Side-chain replacements in a minibinder against a lactococcin 972 family bacteriocin

A strand tyrosine, covered by hydrophobic binder side chains and hydrogen bonded to a binder glutamine, marked the site on this lactococcin 972 family bacteriocin. The binder was a helical protein of 86 residues. All structures were modeled, so every effect on binding is a prediction rather than a measurement.

Target sequence: MQTKKLLVSTLILATLGGTFLQVSPVFAVNRSTYSQGSTNDKKYGMGAYAAYWNNYGNHWAEVTYGDKYGGRVVSAHANQQAYAWLNTRWAEPAAFYHGSGWVGTRSW

Starting binder sequence: MPRDSVSDEEQFEAVSALSSALEREDRAEFERLVAELVRRYSPRVAVRLVFSGVIAVSNRLGIPLSDEQQQAVFEKLAELVDRLAQ

Predicted complex (target, then binder):
Amino acid sequence: MQTKKLLVSTLILATLGGTFLQVSPVFAVNRSTYSQGSTNDKKYGMGAYAAYWNNYGNHWAEVTYGDKYGGRVVSAHANQQAYAWLNTRWAEPAAFYHGSGWVGTRSW
Amino acid sequence: MPRDSVSDEEQFEAVSALSSALEREDRAEFERLVAELVRRYSPRVAVRLVFSGVIAVSNRLGIPLSDEQQQAVFEKLAELVDRLAQ
Repeated sequence: MQTKKLLVSTLILATLGGTFLQVSPVFAVNRSTYSQGSTNDKKYGMGAYAAYWNNYGNHWAEVTYGDKYGGRVVSAHANQQAYAWLNTRWAEPAAFYHGSGWVGTRSW
Repeated sequence: MPRDSVSDEEQFEAVSALSSALEREDRAEFERLVAELVRRYSPRVAVRLVFSGVIAVSNRLGIPLSDEQQQAVFEKLAELVDRLAQ
């Protein structure tokens, strides 16, 4: 019996599919949603992201890994995700930013 | 040879396709898209793109994910990519 394995798989699929569809927002209301986070995986290493979406104007998201270690900024138009992801090094903090307007798309 | 980089345009296209499949709960299309990404890109790039698609749907639908949920989703997507890359 793979009940525990099946429950985890079902939970992930329900999280990815069912929950998303039940809370779908609609047009005509200015809305923005920002999220950020870090991931750590034994195989794929560590990463950090800043992700910013809105439905009304140009916007951007940025993640940096100390000013001297690098950064990534992504600008997007309304109804697009500005998603900035950066590989990070263990034990070093990332910094996250987002805002309105267009600041370009680049890595350093 | 699988690519170890992705252009900005390719990223927007992949994120759009993945997020659309997720919104429709089309698991077969989602897995097909992931398999295509695994053929086209290195596993490391593929995992990043697929994860960004989930985050895009979460933000577009206004559904916040906790730090623990984000990590669990990432780990599950990495498992899927690994399976398809074998």

That tyrosine was target Y49, met by binder F51 and I55 from helix 3 and Q70 from helix 4. Binder helix 1 reached target R72, V74 and A76. All replacements were made in the binder.

Round 1. Replacing R to F at position 48, N to V at position 59 and A to R at position 72 was predicted to be damaging relative to the starting design. In helix 3, R48 had rested against target W85, and N59 had hydrogen bonded to target T33, S35 and A51; A72 in helix 4 had no lasting contact. Valine cannot form side-chain hydrogen bonds, a possible cost, but the variant could not be placed reliably on the target.

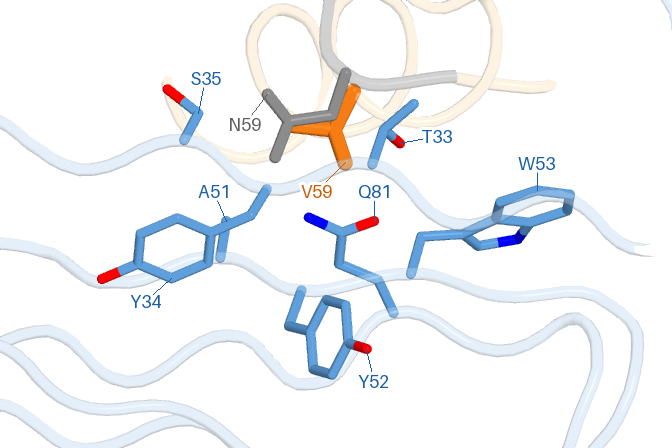
N to V at position 59 near target T33, S35 and Q81, with the old side chain gray, the new one orange and target residues blue. Throughout, dashed lines are the polar contacts of just the one model drawn; the text counts only contacts that most of the models share.

Round 2. With F to P at position 12 and I to V at position 63, predicted binding was weaker. P12 gave up helix 1's contact with target V74 and A76. In a loop, I63 had covered target T19, F20 and V23, whereas V63 only grazed V23, and the binder shifted. Both replacements removed hydrophobic surface, and proline may also have disturbed the helix.

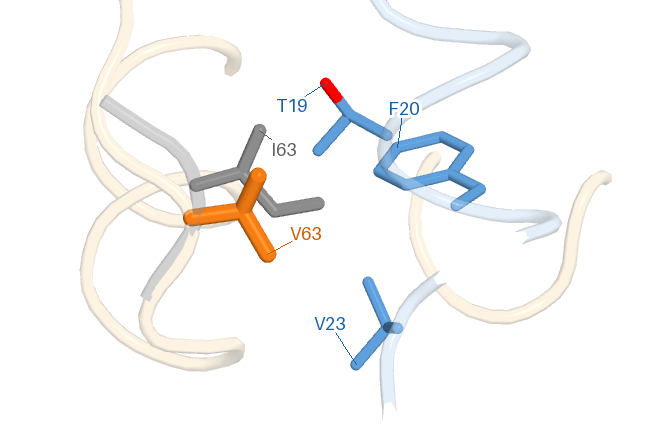
I to V at position 63, with target T19, F20 and V23.

Round 3. F to L at position 51, R to F at position 60 and K to Y at position 76 together weakened predicted binding. L51 no longer reached target T39 and Y49. F60 kept the arginine's contacts with target R31 and W53, while Y76 in helix 4 settled against target V8 and I12. Losing the F51 ring was a plausible cause, though it was not tested alone.

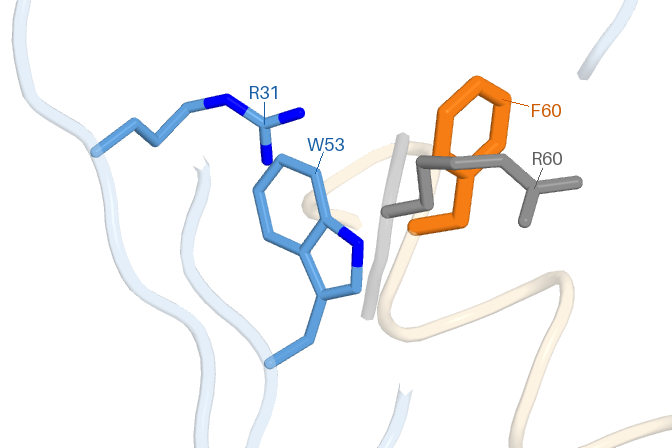
R to F at position 60, with target R31 and W53.

Round 4. R to Q at position 48 was predicted to be advantageous and became the running best. Both side chains lay against target W85, but binder R44, a turn away, now hydrogen bonded to target N87 and the backbone of target Y44. The shorter, neutral glutamine may have left that arginine freer to engage.

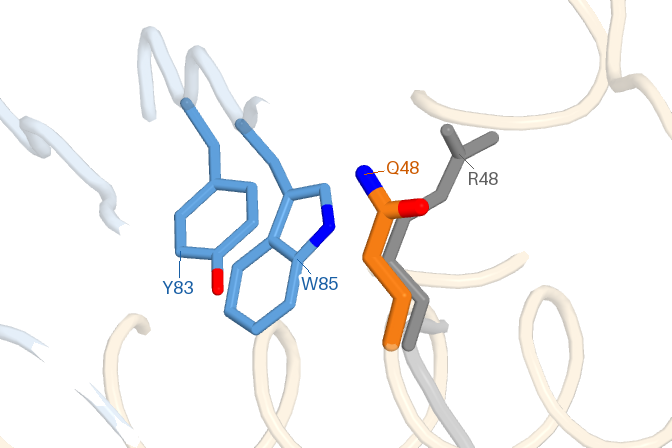
R to Q at position 48, with target Y83 and W85.

Round 5. L to F at position 22 and E to Q at position 75 were predicted to be tolerated, leaving the running best in place. F22 in helix 1 reached target I12 and F20, where leucine had no stable contact, and position 75 still only brushed target D41. Binder R44 lost its hold on target N87, which may have offset the added packing.

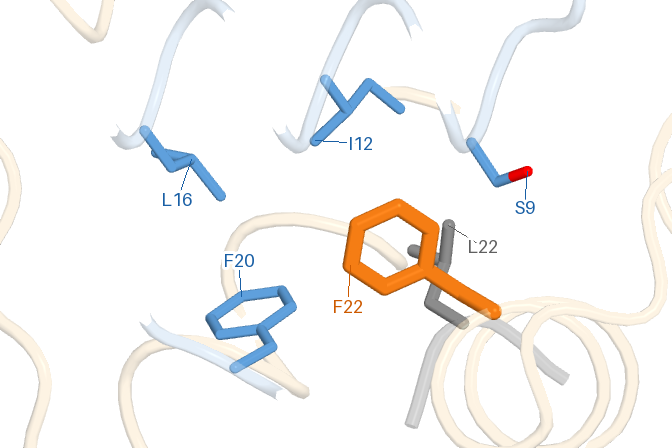
L to F at position 22, with target I12, L16 and F20.

Round 6. After D to Y at position 8 and A to R at position 85, predicted binding was stronger, and both were carried forward. Position 8 in helix 1 stayed against target T105 but traded a salt bridge with target R72 for packing on V74 and a hydrogen bond to the S75 backbone. The binder shifted, bringing its F12 onto target Q80 and its V73 onto target L16. R85 in helix 4 sat near the like charge of target K43, which offered no obvious benefit, but neither replacement could be credited alone.

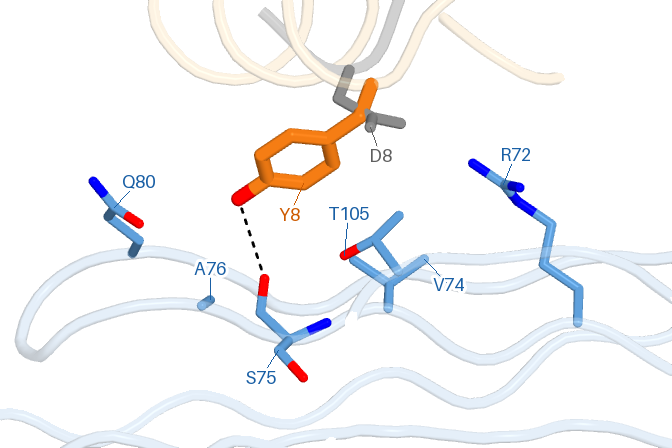
D to Y at position 8, with target R72, V74, S75 and T105.

Round 7. Y to P at position 8, N to A at position 59 and R to P at position 85 were predicted to be severely damaging. No dependable model of the complex emerged. The replacements removed the ring lying on target V74 and T105 and the amide beside target S35 and Q81, and put prolines into helices 1 and 4; any of these could have contributed.

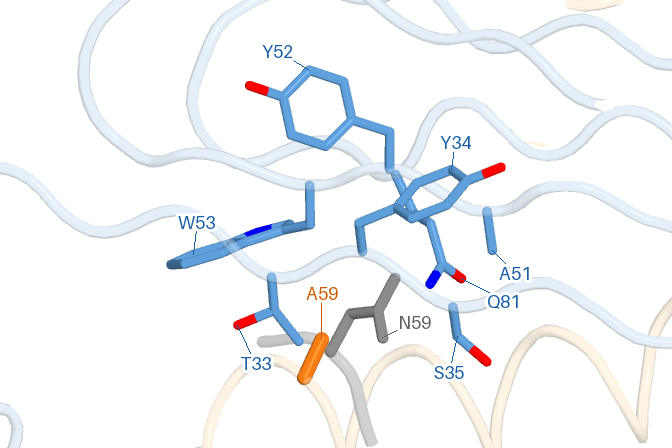
N to A at position 59, with target T33, S35, A51 and Q81.

Round 8. V to S at position 50, S to G at position 52 and V to I at position 73 strengthened predicted binding, giving a new running best. S52 had leaned on target Y83; in the shifted complex, the backbones of binder G52 and Q48 hydrogen bonded to it, and binder F74 reached target W85, although I55 left target Y83. Position 50 remained without a regular partner, and I73 exchanged packing on target L16 for glancing contact with L11 and I12. Glycine may have let helix 3 approach the strand more closely, but its share was not isolated.

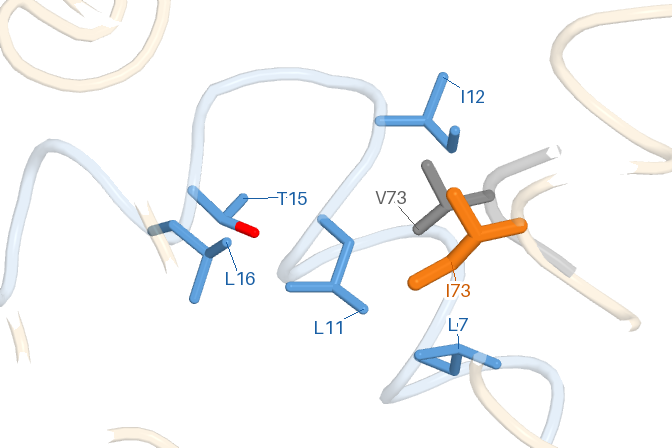
V to I at position 73, with target L11, I12 and L16.

Round 9. With F to I at position 51, G to L at position 52 and D to S at position 82, predicted binding was far weaker. The variant had no trustworthy placement, so only the old contacts offered clues. F51 had covered target T39 and Y49, G52 had bonded to target Y83, and D82 in helix 4 had held target Y44 by a hydrogen bond and K43 by a salt bridge, which neutral serine cannot form.

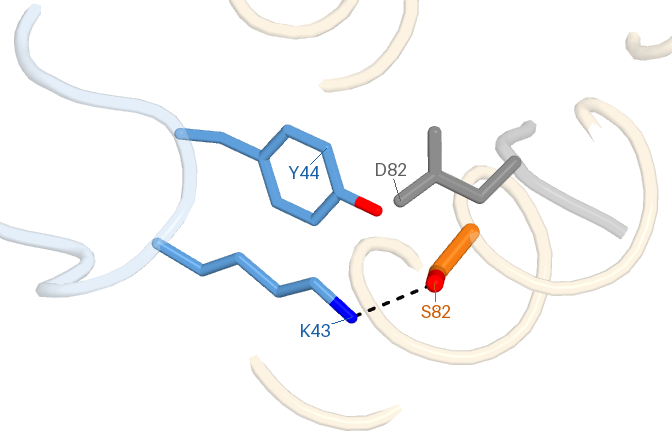
D to S at position 82, with target K43 and Y44.

Round 10. E to Q at position 25 was predicted to be damaging. This loop residue went from skimming target G17 to hydrogen bonding with its backbone and resting on target F20. Meanwhile, binder Y8 gained a bond to the backbone of target V73 and lost its packing on target T105. These contacts did not clearly explain the decline.

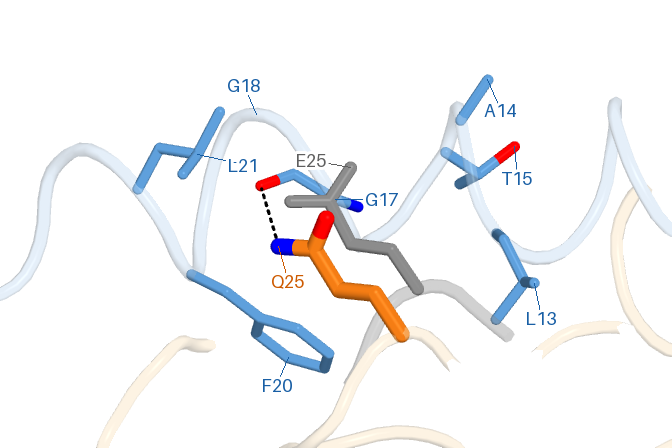
E to Q at position 25, with target G17 and F20.

Round 11. E to A at position 25, Q to H at position 48 and F to Y at position 74 left predicted binding about unchanged and were not retained. A25 hardly met the target. H48 kept the backbone bond to target Y83 and the packing on W85, but hydrogen bonded to target N87 instead of W85. Y74 stayed on target T39 and D41 while swapping W85 for N40. The exchanges may have roughly balanced.

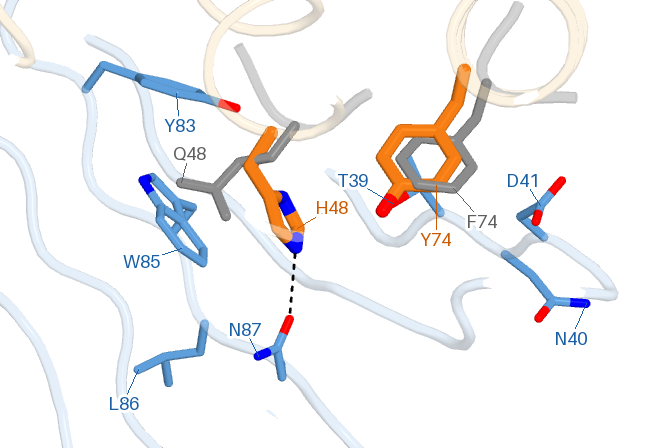
F to Y at position 74 and Q to H at position 48, with target T39, N40, D41, Y83, W85 and N87.

Round 12. G to L at position 52 and A to L at position 72 made predicted binding much weaker. L52 pressed against target Y83 and W85, but the binder moved, and its residues 11, 48 and 52 lost their hydrogen bonds with target Y83. L72 only grazed target T19. The likelier explanation was that leucine at position 52 wedged helix 3 away from the strand.

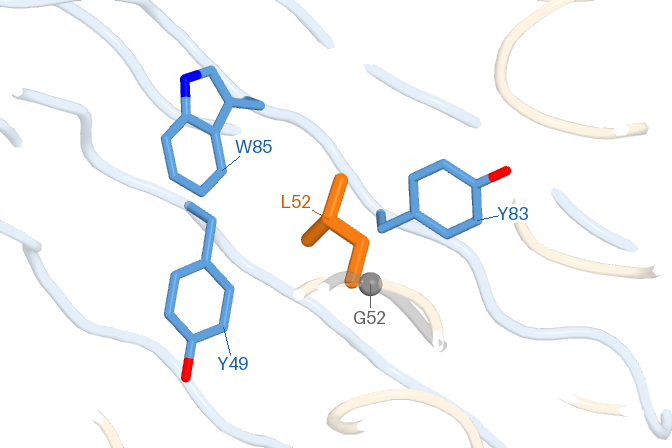
G to L at position 52, with target Y49, Y83 and W85.

Round 13. R to E at position 27, I to V at position 55 and E to V at position 75 were predicted to be tolerated, and the running best stood. Position 27 in helix 2 moved from target L13 to S9, V55 still reached target Y49, and position 75 remained at the fringe of target N40 and D41. Neither original charge had formed a salt bridge with the target, perhaps explaining the indifference.

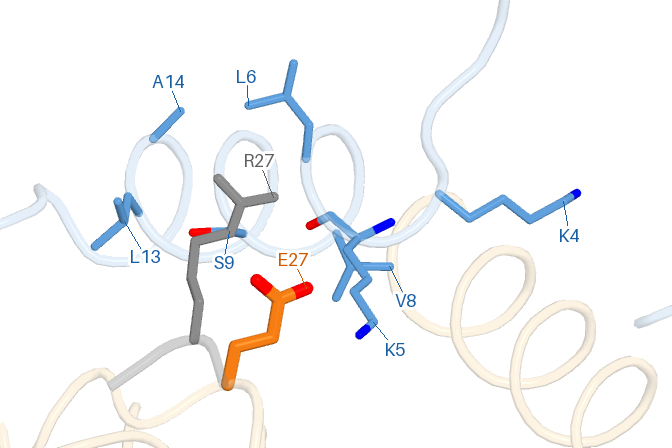
R to E at position 27, with target S9 and L13.

Round 14. Y to D at position 8 with N to D at position 59 gave weaker predicted binding. In the running best, Y8 lay against target R72, T105 and R106 and bonded to the backbone from T105 to S107. D8 kept target T105 and restored the R72 salt bridge as the binder shifted. D59 preserved the asparagine's hydrogen bonds but lost its packing on target Q81, and a charge may have been costly to bury among neutral partners.

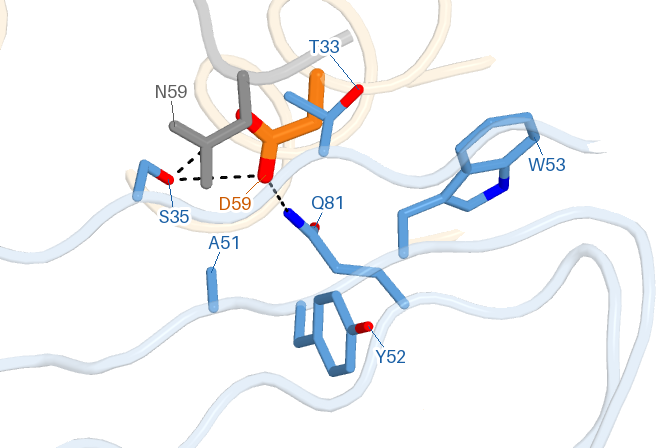
N to D at position 59, with target T33, S35 and Q81.

Round 15. The combination of F to H at position 51, E to P at position 75 and D to N at position 82 was predicted to be highly damaging. H51 stayed on target Y49 and bonded to Y83 but left T39, while N82 lost the salt bridge to target K43 and the hydrogen bond to Y44. The binder moved, and its G52 no longer bonded to target Y83. Proline may also have distorted helix 4, so the blame could not be assigned.

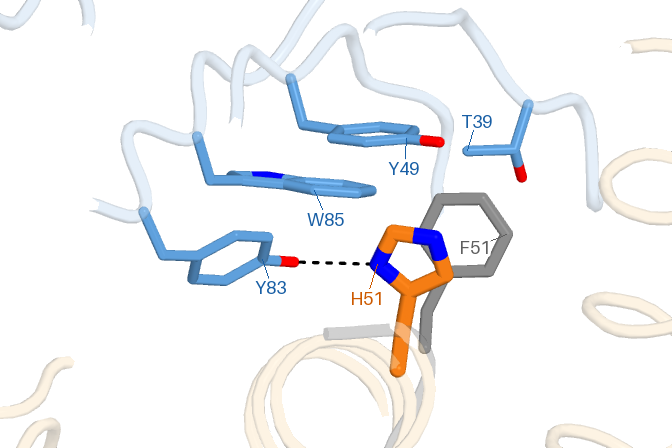
F to H at position 51, with target T39, Y49 and Y83.

Round 16. F to V at position 12 weakened predicted binding. Valine did not maintain the ring's contact with target V74 and A76, and new contacts elsewhere, including binder I63 on target T19, did not compensate. Together with the proline in round 2, this suggested that the patch needed a large hydrophobic side chain.

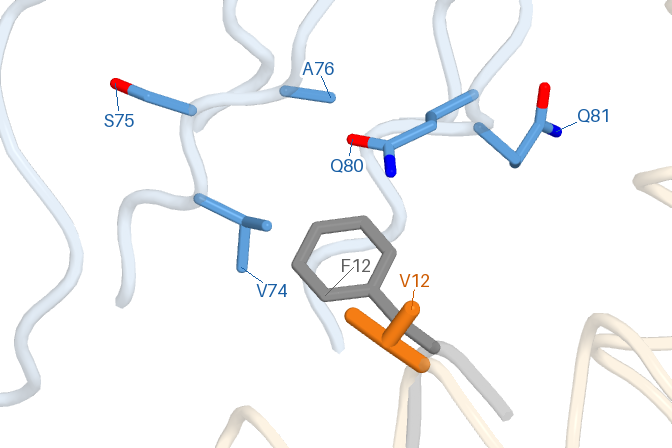
F to V at position 12, with target V74 and A76.

Round 17. Y to D at position 8, on its own, was predicted to be tolerated, and the running best kept tyrosine. The salt bridge with target R72 replaced the bonds to the target backbone at T105 to S107, and the binder shifted, adding contacts such as its V15 on target Q81. The two arrangements appeared comparable. This pointed to D59 as the liability in round 14 and cautioned against crediting Y8 alone in round 6.

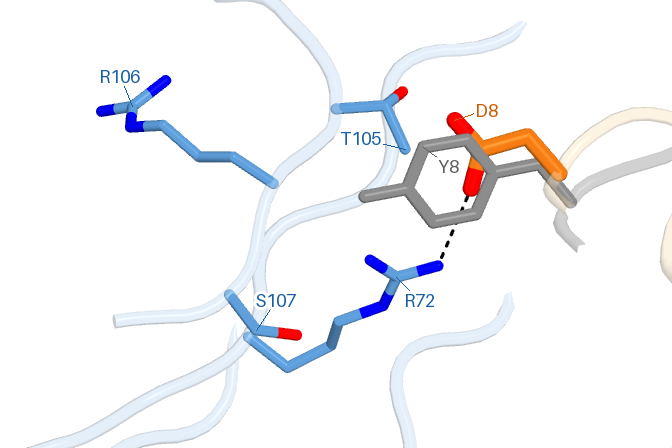
Y to D at position 8, with target R72, T105, R106 and S107.

The best design overall came from round 8, with far stronger predicted binding than the start and a confidently modeled interface. It carried Y8, Q48, S50, G52, I73 and R85.

Final binder sequence: MPRDSVSYEEQFEAVSALSSALEREDRAEFERLVAELVRRYSPRVAVQLSFGGVIAVSNRLGIPLSDEQQQAIFEKLAELVDRLRQ

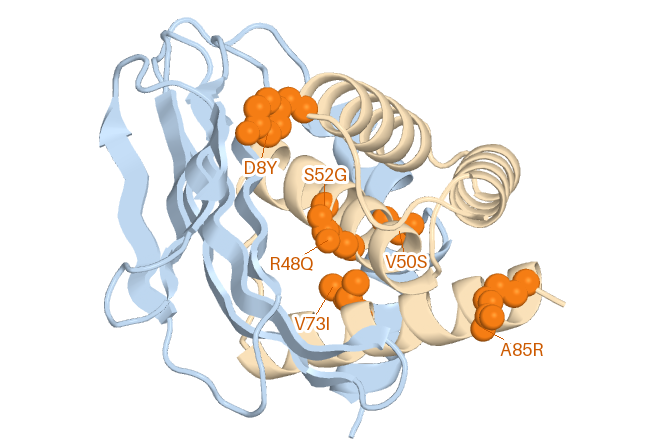
The whole final complex, with the target pale blue, the binder pale orange and side chains that differ from the start as orange spheres.

The predictions favored a binder with helix 3 close against the target strands: glutamine rather than arginine at position 48 beside target W85, glycine at position 52 beside target Y83, and a neutral amide at position 59 among target T33, S35 and Q81. They also favored a large hydrophobic ring at position 12 over target V74 and A76. Phenylalanine at position 51 on target T39 and Y49, and an acid at position 82 beside target K43 and Y44, appeared worth keeping, although that evidence, like the evidence for G52, came from combined replacements. Position 8 accepted tyrosine or aspartate, position 55 isoleucine or valine, and position 74 phenylalanine or tyrosine. The predictions disfavored glutamine at position 25, aspartate at position 59, and designs with leucine at position 52 or new prolines in the helices.